The target is a sugar ABC transporter substrate-binding protein from Amycolatopsis.

Target sequence: MLQAQGPTFLPLTADAAARIGASTVLSRAAEADETANACWTSLLAGCSSAARWGLDTRLRRLSEATSVYVGTRWWFSEGSAHRRRVANAQTCIEEAVTEGDGQEFAKAFMGYDHAMACAVVAAGQGHDRHRRS

Starting antibody Fv, numbered sequentially along each chain: VH: QVQLQESGPGLVAPSQSLSITCTVSGFPLFSYSVNWVRQPPGKGLEWLGMITDEGVTNYNSALKSRLSISKDNSKSQVFLKMNSLHTDDTARYYCARTEYFLLAYWGQGTTLTVSS VL: DIVLTQSPASLSASVGETVTITCRASGNINDNLAWYQQKQGKSPQLLVYYVDNLEDGVPSRFSGSGSGTQYSLKINSLQPEDFGSYYCQHIDENINTFGGGTKLEIK

Here is the predicted structure of the unmutated complex.
Amino acid sequence: MLQAQGPTFLPLTADAAARIGASTVLSRAAEADETANACWTSLLAGCSSAARWGLDTRLRRLSEATSVYVGTRWWFSEGSAHRRRVANAQTCIEEAVTEGDGQEFAKAFMGYDHAMACAVVAAGQGHDRHRRS
Amino acid sequence: QVQLQESGPGLVAPSQSLSITCTVSGFPLFSYSVNWVRQPPGKGLEWLGMITDEGVTNYNSALKSRLSISKDNSKSQVFLKMNSLHTDDTARYYCARTEYFLLAYWGQGTTLTVSS
Amino acid sequence: DIVLTQSPASLSASVGETVTITCRASGNINDNLAWYQQKQGKSPQLLVYYVDNLEDGVPSRFSGSGSGTQYSLKINSLQPEDFGSYYCQHIDENINTFGGGTKLEIK
């Protein structure tokens, strides 16, 4: 049926953000997913890396929105393992784009989505004890 | 290498307008927010305002009526404009780039003197 | 808007002493606080971010603490290079606020 409106590259992150009401994180995830689709299409067509700059920007905005939601002190302390996994996965995405490797791009994005969703879920458990601004 | 460099008129008469330019290099301006901060001689830091990577502006509420921040992404330039200058506006003016909302990279600053 | 009140406004201390600078917020800022160091004639530099994280290159004699509305910067065993001004900042994605500053001078 009509399931075409769900995220292709960030379904776990979008689902996690939606469940806990992290509306800014959800919005940034949607923007990153849209840009990831454009970048994916360019990689499959063998086009330039122009879409990469847009993707890097959207992933940075997603990470920053996540840091605000989870608490930036937590993001750099108790959550730092999550932050590092997200950063490493983003490096893998960037490498796949540089190499023009669509298969590695898709694989790296699965890793990114899992790492980001885990960060959102882990912080949600701690978040109940801290007020977000 | 991330760099920010402020440039401005140096000396301006009261009631005139100020225009200071922040020229950036080592990063794309469409990806990062830039803030303006000033420091009067012998005094503390005062945040003036910012322009986000997406072009949204926010200002210090006490100065909002006199401030305008804009940018040109293609020229890697951010502009601060301030109207109706007073001698109290004499200060060193800084631009700074954010990282996770932190003011992690600062220019050297440029001094503005408002005097007859 | 959040108002940050730093104390003391100025402080004289000797090399080797331990000092504490405080920053009080007019409302809960949820650990969104940074500290900046400014040496005479230089631009401010990020020192401690999000309460207790040291910027790369900052010596371990610096430490931050606090929560809610009360935050502190502690400098153990002061060195000659630590003298200068210190500012706290409420970190916000839309509006930033600095404390009034603390001038740390050699006695």

Every structure here, and every verdict on whether binding rises, falls or holds, is computed rather than measured.

## Variant 1

With VH Pro28Leu + VH Tyr100Asn + VL Val51Thr, binding is expected to fall far below that of the starting sequence, our first working design. VH Tyr100, in CDR-H3, originally nestles among the target's helical residues Ser63, Glu64, Ser67, Trp75 and Phe76. VH Pro28 rests on target Trp53, and VL Val51 on target Arg73. The variant cannot be placed reliably on the target. Asparagine may be too small to replace the ring, though any of the edits could contribute.

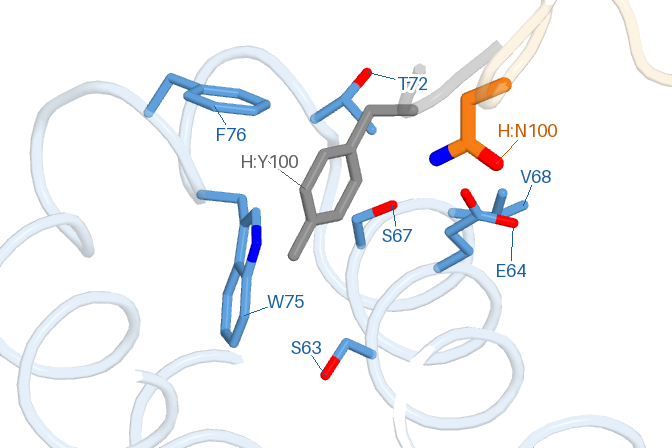
VH Tyr100Asn, overlaid on the earlier pose, with the old side chain gray, the new one orange and target residues including Glu64, Trp75 and Phe76 blue. In every panel, a dashed line is a polar contact in that particular model; a bond that most other predictions lack is treated as absent in the text.

## Variant 2

After VH Ser31Asp + VH Tyr100Phe + VL Tyr49Ser, predicted affinity is about level with the working design, which stays as it is. VH Phe100 keeps the tyrosine's packing and adds target Thr72, suggesting that the hydroxyl is dispensable. VH Asp31 preserves a hydrogen bond to target Thr57. VL Ser49 lets go of target Phe76, but VL Asn53 now leans on that ring, perhaps compensating.

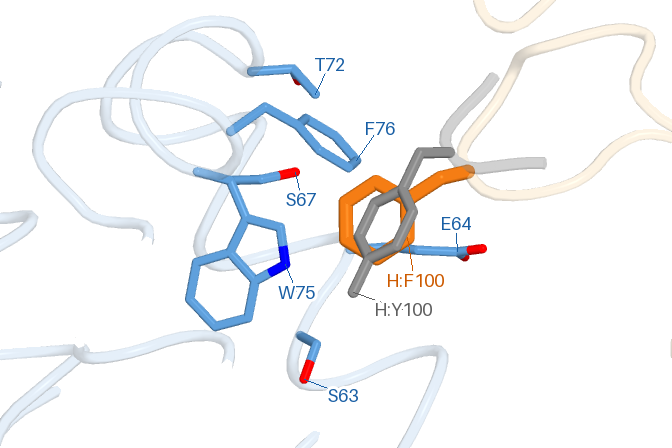
VH Tyr100Phe beside target Glu64, Thr72, Trp75 and Phe76.

## Variant 3

Swapping in VH Ser31Asn + VL Asp52Lys is predicted to leave a much weaker binder. In the working design, VH Ser31 hydrogen-bonds to target Thr57, and VL Asp52 in CDR-L2 forms a salt bridge with target Arg73. No dependable structure emerges, but repulsion between lysine and arginine is a plausible cause.

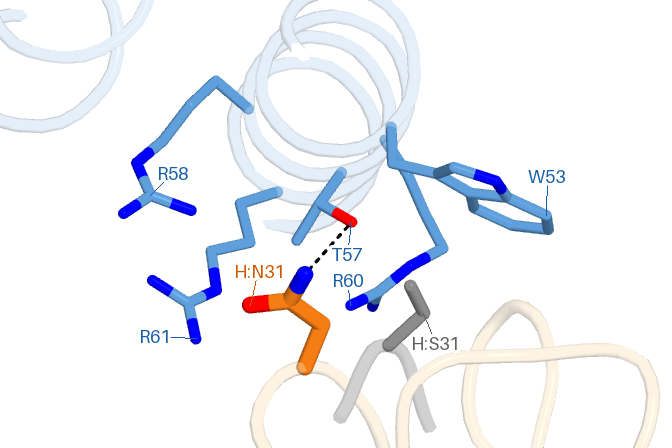
VH Ser31Asn near target Trp53, Thr57, Arg60 and Arg61.

## Variant 4

If VH Ser31Thr + VL Tyr49Asp + VL Tyr50Ser is built in, the target is expected to find the antibody a far looser partner. Both VL tyrosines normally cover target Phe76, and VL Tyr50 also reaches target Thr72 and Arg73. Small polar replacements probably strip away that cover, although the new contacts are uncertain.

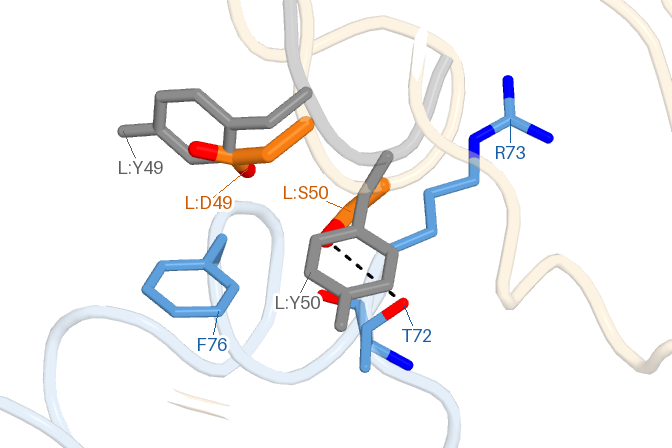
VL Tyr49Asp + VL Tyr50Ser facing target Thr72, Arg73 and Phe76.

## Variant 5

For VH Glu54Gln + VL Tyr50Leu, computed affinity is greatly diminished. VH Glu54, in CDR-H2, makes salt bridges to target Arg28 and Arg61 that neutral glutamine cannot form, while leucine lacks the flat face of VL Tyr50. With no trustworthy model of the complex, either loss could be responsible.

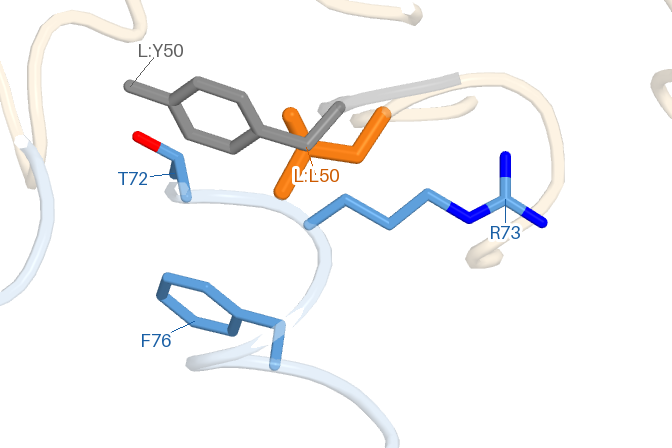
VL Tyr50Leu with target Thr72, Arg73 and Phe76.

## Variant 6

The prediction for VH Tyr100Thr + VL Asp31Ile is strongly unfavorable. The edits remove both the CDR-H3 ring and the CDR-L1 carboxylate that pairs with target Arg73. The binding geometry is unresolved, but short, branched threonine seems unlikely to span the surface that tyrosine covers.

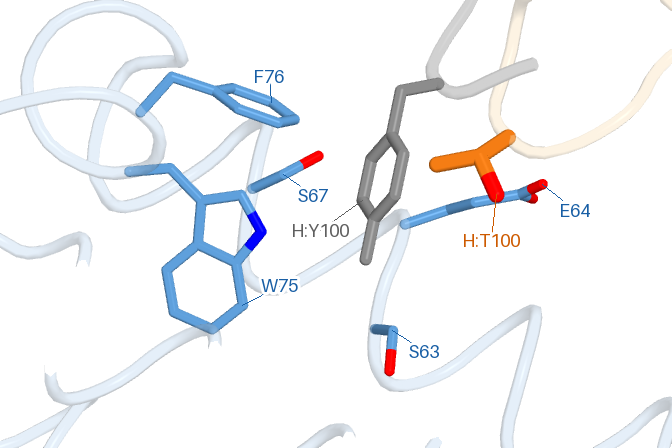
VH Tyr100Thr among target Ser63, Glu64, Ser67, Trp75 and Phe76.

## Variant 7

With VH Val56Thr + VL Asn53Gly, binding is expected to increase. VH position 56, in CDR-H2, has no lasting target contact before or after, and VL Gly53 gives up only a glancing touch on target Phe76. Elsewhere, VH Ser31 settles against target Thr57, but the contacts do not really explain the gain. Both edits enter the working design.

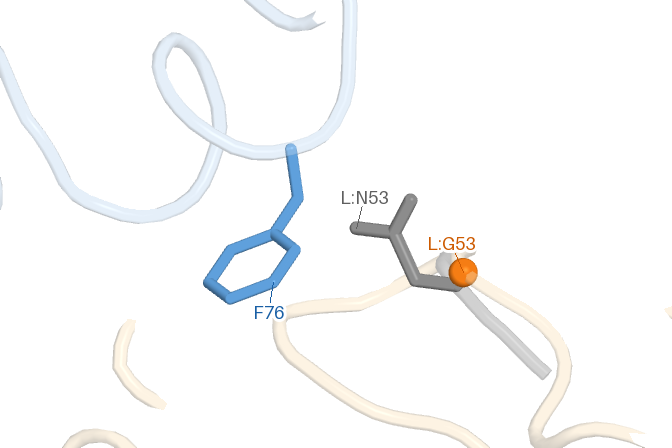
VL Asn53Gly next to target Phe76.

## Variant 8

After VH Phe30Trp + VH Phe101Ile + VL Val51Phe, the antibody shows a large predicted loss in affinity. VH Trp30 lies against target Trp53, and VH Ile101 retains contact with target Glu64 and Val68, but VL Phe51 loses the valine's hold on target Arg73.

The antibody also shifts. VL Asn30 and VL Asn32 gain hydrogen bonds to the target backbone, while VH loses its salt bridge to target Arg28 and packing on target Thr57 and Ser67. The new contacts apparently do not repay the lost ones.

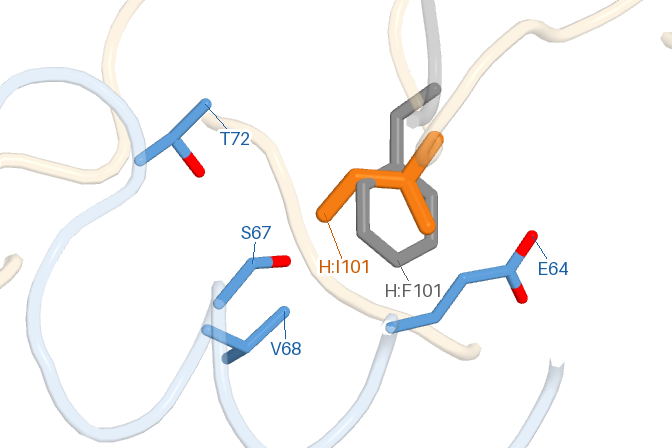
VH Phe101Ile beside target Glu64, Ser67, Val68 and Thr72.

## Variant 9

Swapping in VH Phe101Met + VL Tyr50Ile gives a much weaker predicted binder. The original rings sit against target Glu64 and Val68, and target Thr72 and Phe76, respectively. The variant finds no convincing placement, perhaps because flexible or branched side chains imitate those flat surfaces poorly.

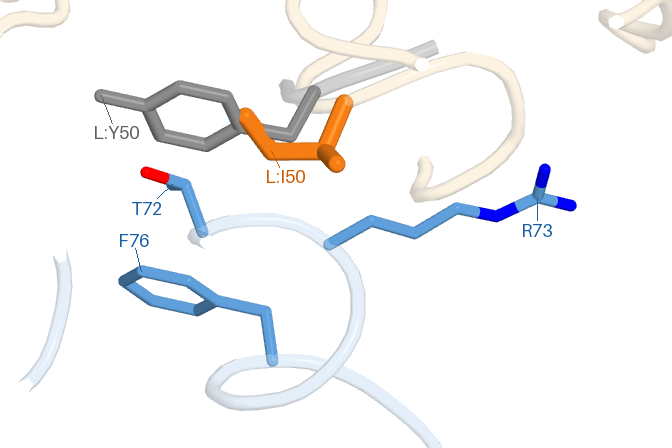
VL Tyr50Ile facing target Thr72, Arg73 and Phe76.

## Variant 10

Building in VH Tyr100Leu + VL Asp31Asn is expected to make a far looser partner. In the working design, VH Tyr100 now hydrogen-bonds to target Trp75 as well as packing there. Leucine offers neither ring nor hydroxyl, and VL Asn31 has no charge for target Arg73. The new contacts are unclear, but hydrophobicity alone may be insufficient at VH position 100.

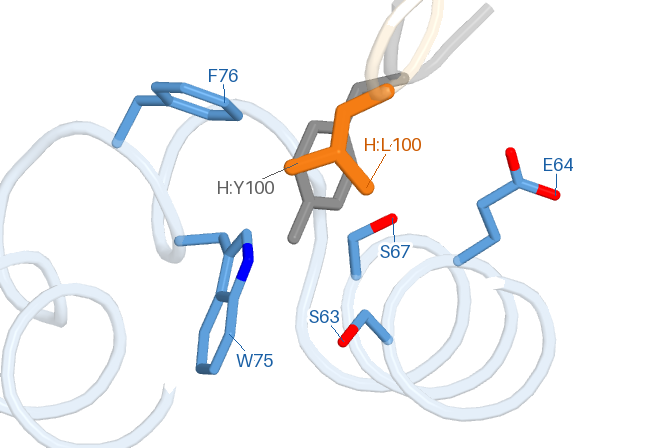
VH Tyr100Leu near target Glu64, Trp75 and Phe76.

## Variant 11

For VH Ser31Leu + VH Tyr100Phe + VL Val51Leu, modelled affinity is sharply diminished, and no reliable complex forms. Since VH Phe100 is tolerated in variant 2, suspicion falls on the leucines. VH Leu31 cannot make a side-chain hydrogen bond to target Thr57, and VL Leu51 may crowd target Arg73.

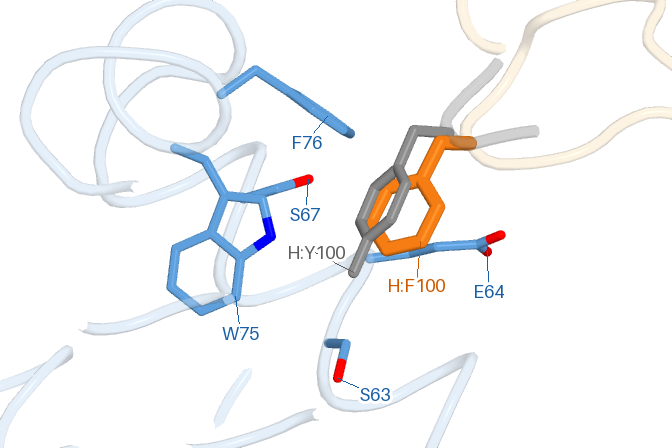
VH Tyr100Phe among target Ser63, Glu64, Ser67, Trp75 and Phe76.

## Variant 12

VL Asn28Asp + VL Tyr49Trp + VL Tyr50Arg is computed to be highly unfavorable. VL position 28 stays out of steady contact, and the other two keep their packing partners. VH Asp53 gains a salt bridge to target Arg60, while VH Glu54 loses one to target Arg28. These changes hardly explain the drop, though a positive charge near target Arg73 may be costly.

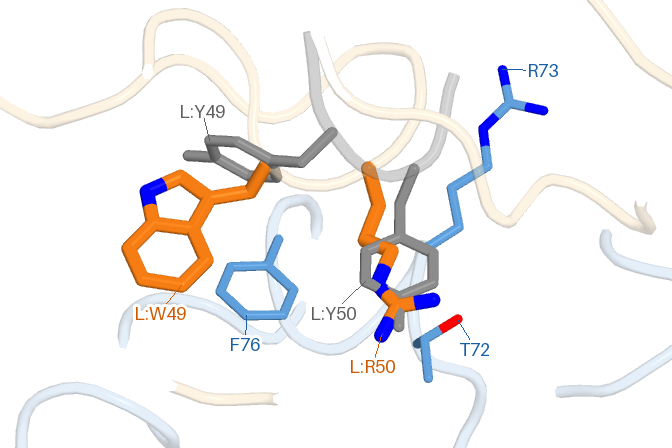
VL Tyr49Trp + VL Tyr50Arg with target Thr72, Arg73 and Phe76.

## Variant 13

With VH Tyr100Trp + VL Asp31Gly, binding is expected to rise. Tryptophan touches the same target residues as tyrosine, without the hydrogen bond to target Trp75. VH Phe101 now reaches target Thr72, and VH Asp53 pairs with target Arg60, although VH Glu54 approaches the like-charged target Glu31.

Target Arg73 loses both its salt bridge with VL Asp31 and its hydrogen bond to the VL Gly66 backbone. The broader indole ring may outweigh these losses, but neither edit is tested alone. Both join the working design.

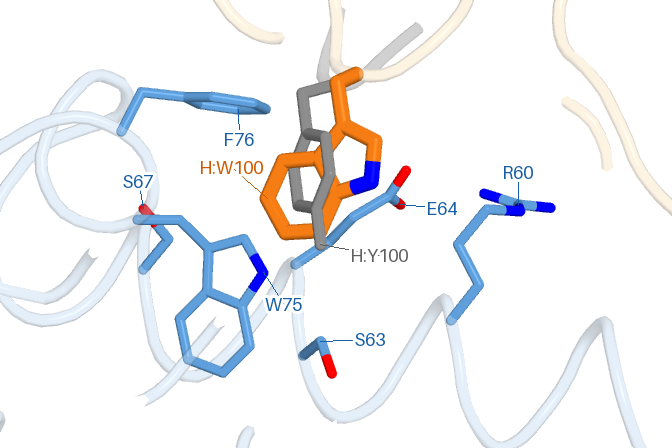
VH Tyr100Trp beside target Arg60, Glu64, Trp75 and Phe76.

## Variant 14

After VH Phe30Glu + VH Phe101Leu + VL Asp52Ser, predicted affinity drops steeply. Beforehand, VH Phe30 in CDR-H1 rests on target Trp53, VH Phe101 covers target Glu64, Val68 and Thr72, and VL Asp52 only grazes target Arg73. The lost rings therefore seem the likelier cause, though there is no credible structure to check.

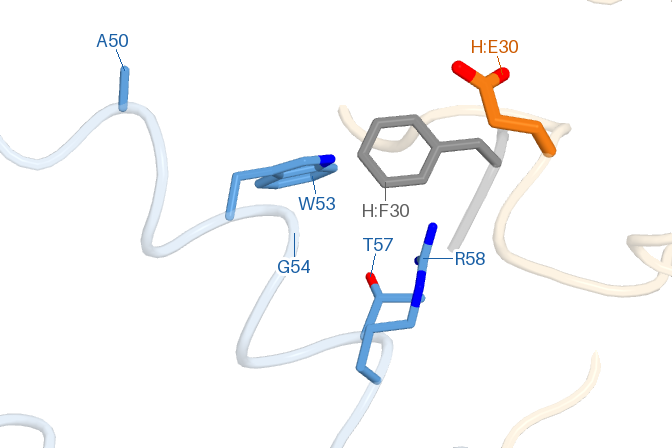
VH Phe30Glu near target Ala50, Trp53, Gly54 and Thr57.

## Variant 15

Swapping in VL Tyr49Ile + VL Gly53Asn + VL Asn96Tyr is predicted to leave a far weaker binder. In the framework, VL Ile49 still meets target Phe76, which the restored VL Asn53 just brushes. VL position 96, in CDR-L3, has no steady target contact as either residue. VL Val51 slips off target Arg73, but that is little to explain so large a loss.

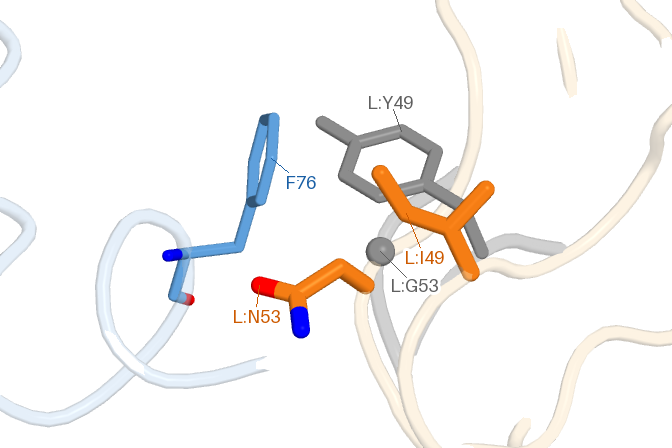
VL Tyr49Ile + VL Gly53Asn around target Phe76.

## Variant 16

If VL Tyr49Ile + VL Gly53Asn + VL Ile91Val is built in, the target is expected to find a tighter partner. VL Ile49 keeps contact with target Phe76, and VL Asn53 now both presses against that residue and hydrogen-bonds to its backbone. VL Val91 gives up a faint touch on target Thr72. Target Arg60 trades its salt bridge with VH Asp53 for a hydrogen bond with VH Tyr32, and CDR-H3 sheds packing on target Ser67 and Thr72.

Only the CDR-L3 edit differs from variant 15. This suggests that VL Tyr96 is harmful, VL Val91 helpful, or both, perhaps through how the loops sit. All three edits are kept.

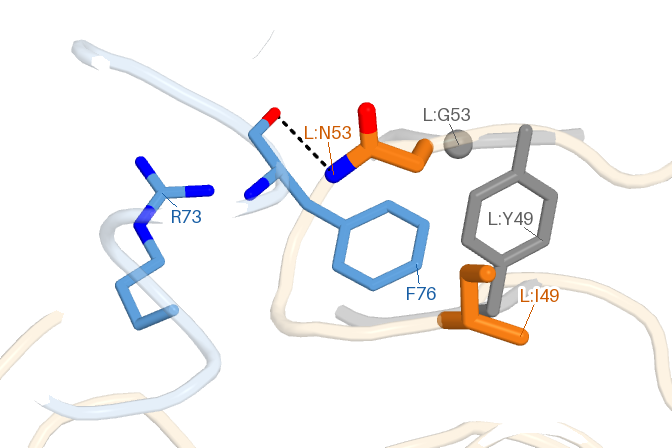
VL Tyr49Ile + VL Gly53Asn beside target Arg73 and Phe76.

## What the target wants

Variant 16 is the best design overall, with far better predicted binding than the start. It carries VH Val56Thr + VH Tyr100Trp + VL Asp31Gly + VL Tyr49Ile + VL Ile91Val, with VL Asn53 restored.

Final sequence: VH: QVQLQESGPGLVAPSQSLSITCTVSGFPLFSYSVNWVRQPPGKGLEWLGMITDEGTTNYNSALKSRLSISKDNSKSQVFLKMNSLHTDDTARYYCARTEWFLLAYWGQGTTLTVSS VL: DIVLTQSPASLSASVGETVTITCRASGNINGNLAWYQQKQGKSPQLLVIYVDNLEDGVPSRFSGSGSGTQYSLKINSLQPEDFGSYYCQHVDENINTFGGGTKLEIK

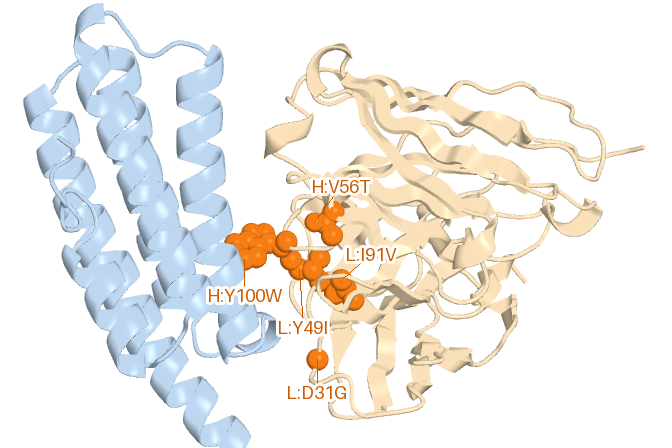
The final complex, with the target pale blue, the binder pale orange and side chains that differ from the start as orange spheres.

The predictions favor aromatic rings against this target's helices, with the caveat that every variant combines edits. The main ones are VH Trp100 by target Trp75 and Phe76, VH Phe101 on target Glu64 and Val68, and VL Tyr50 across target Thr72, Arg73 and Phe76. VH Pro28, Phe30 and Tyr32 cover target Trp53. VL position 49 can do without a ring, at least when VL Asn53 engages target Phe76.

They also favor acidic partners for the target's arginines: VH Asp53 and Glu54 for target Arg61, VH Glu54 for target Arg28, and VL Asp52 for target Arg73. The acid at VL position 31 appears expendable. At VH position 31, a small hydrogen-bonding residue suits target Thr57.

The predictions argue against non-aromatic residues at VH positions 100 and 101 or VL position 50, positive charges near target Arg73, and extra bulk at VL position 51. Positions outside the interface deserve care too, since edits there can accompany large swings in predicted binding.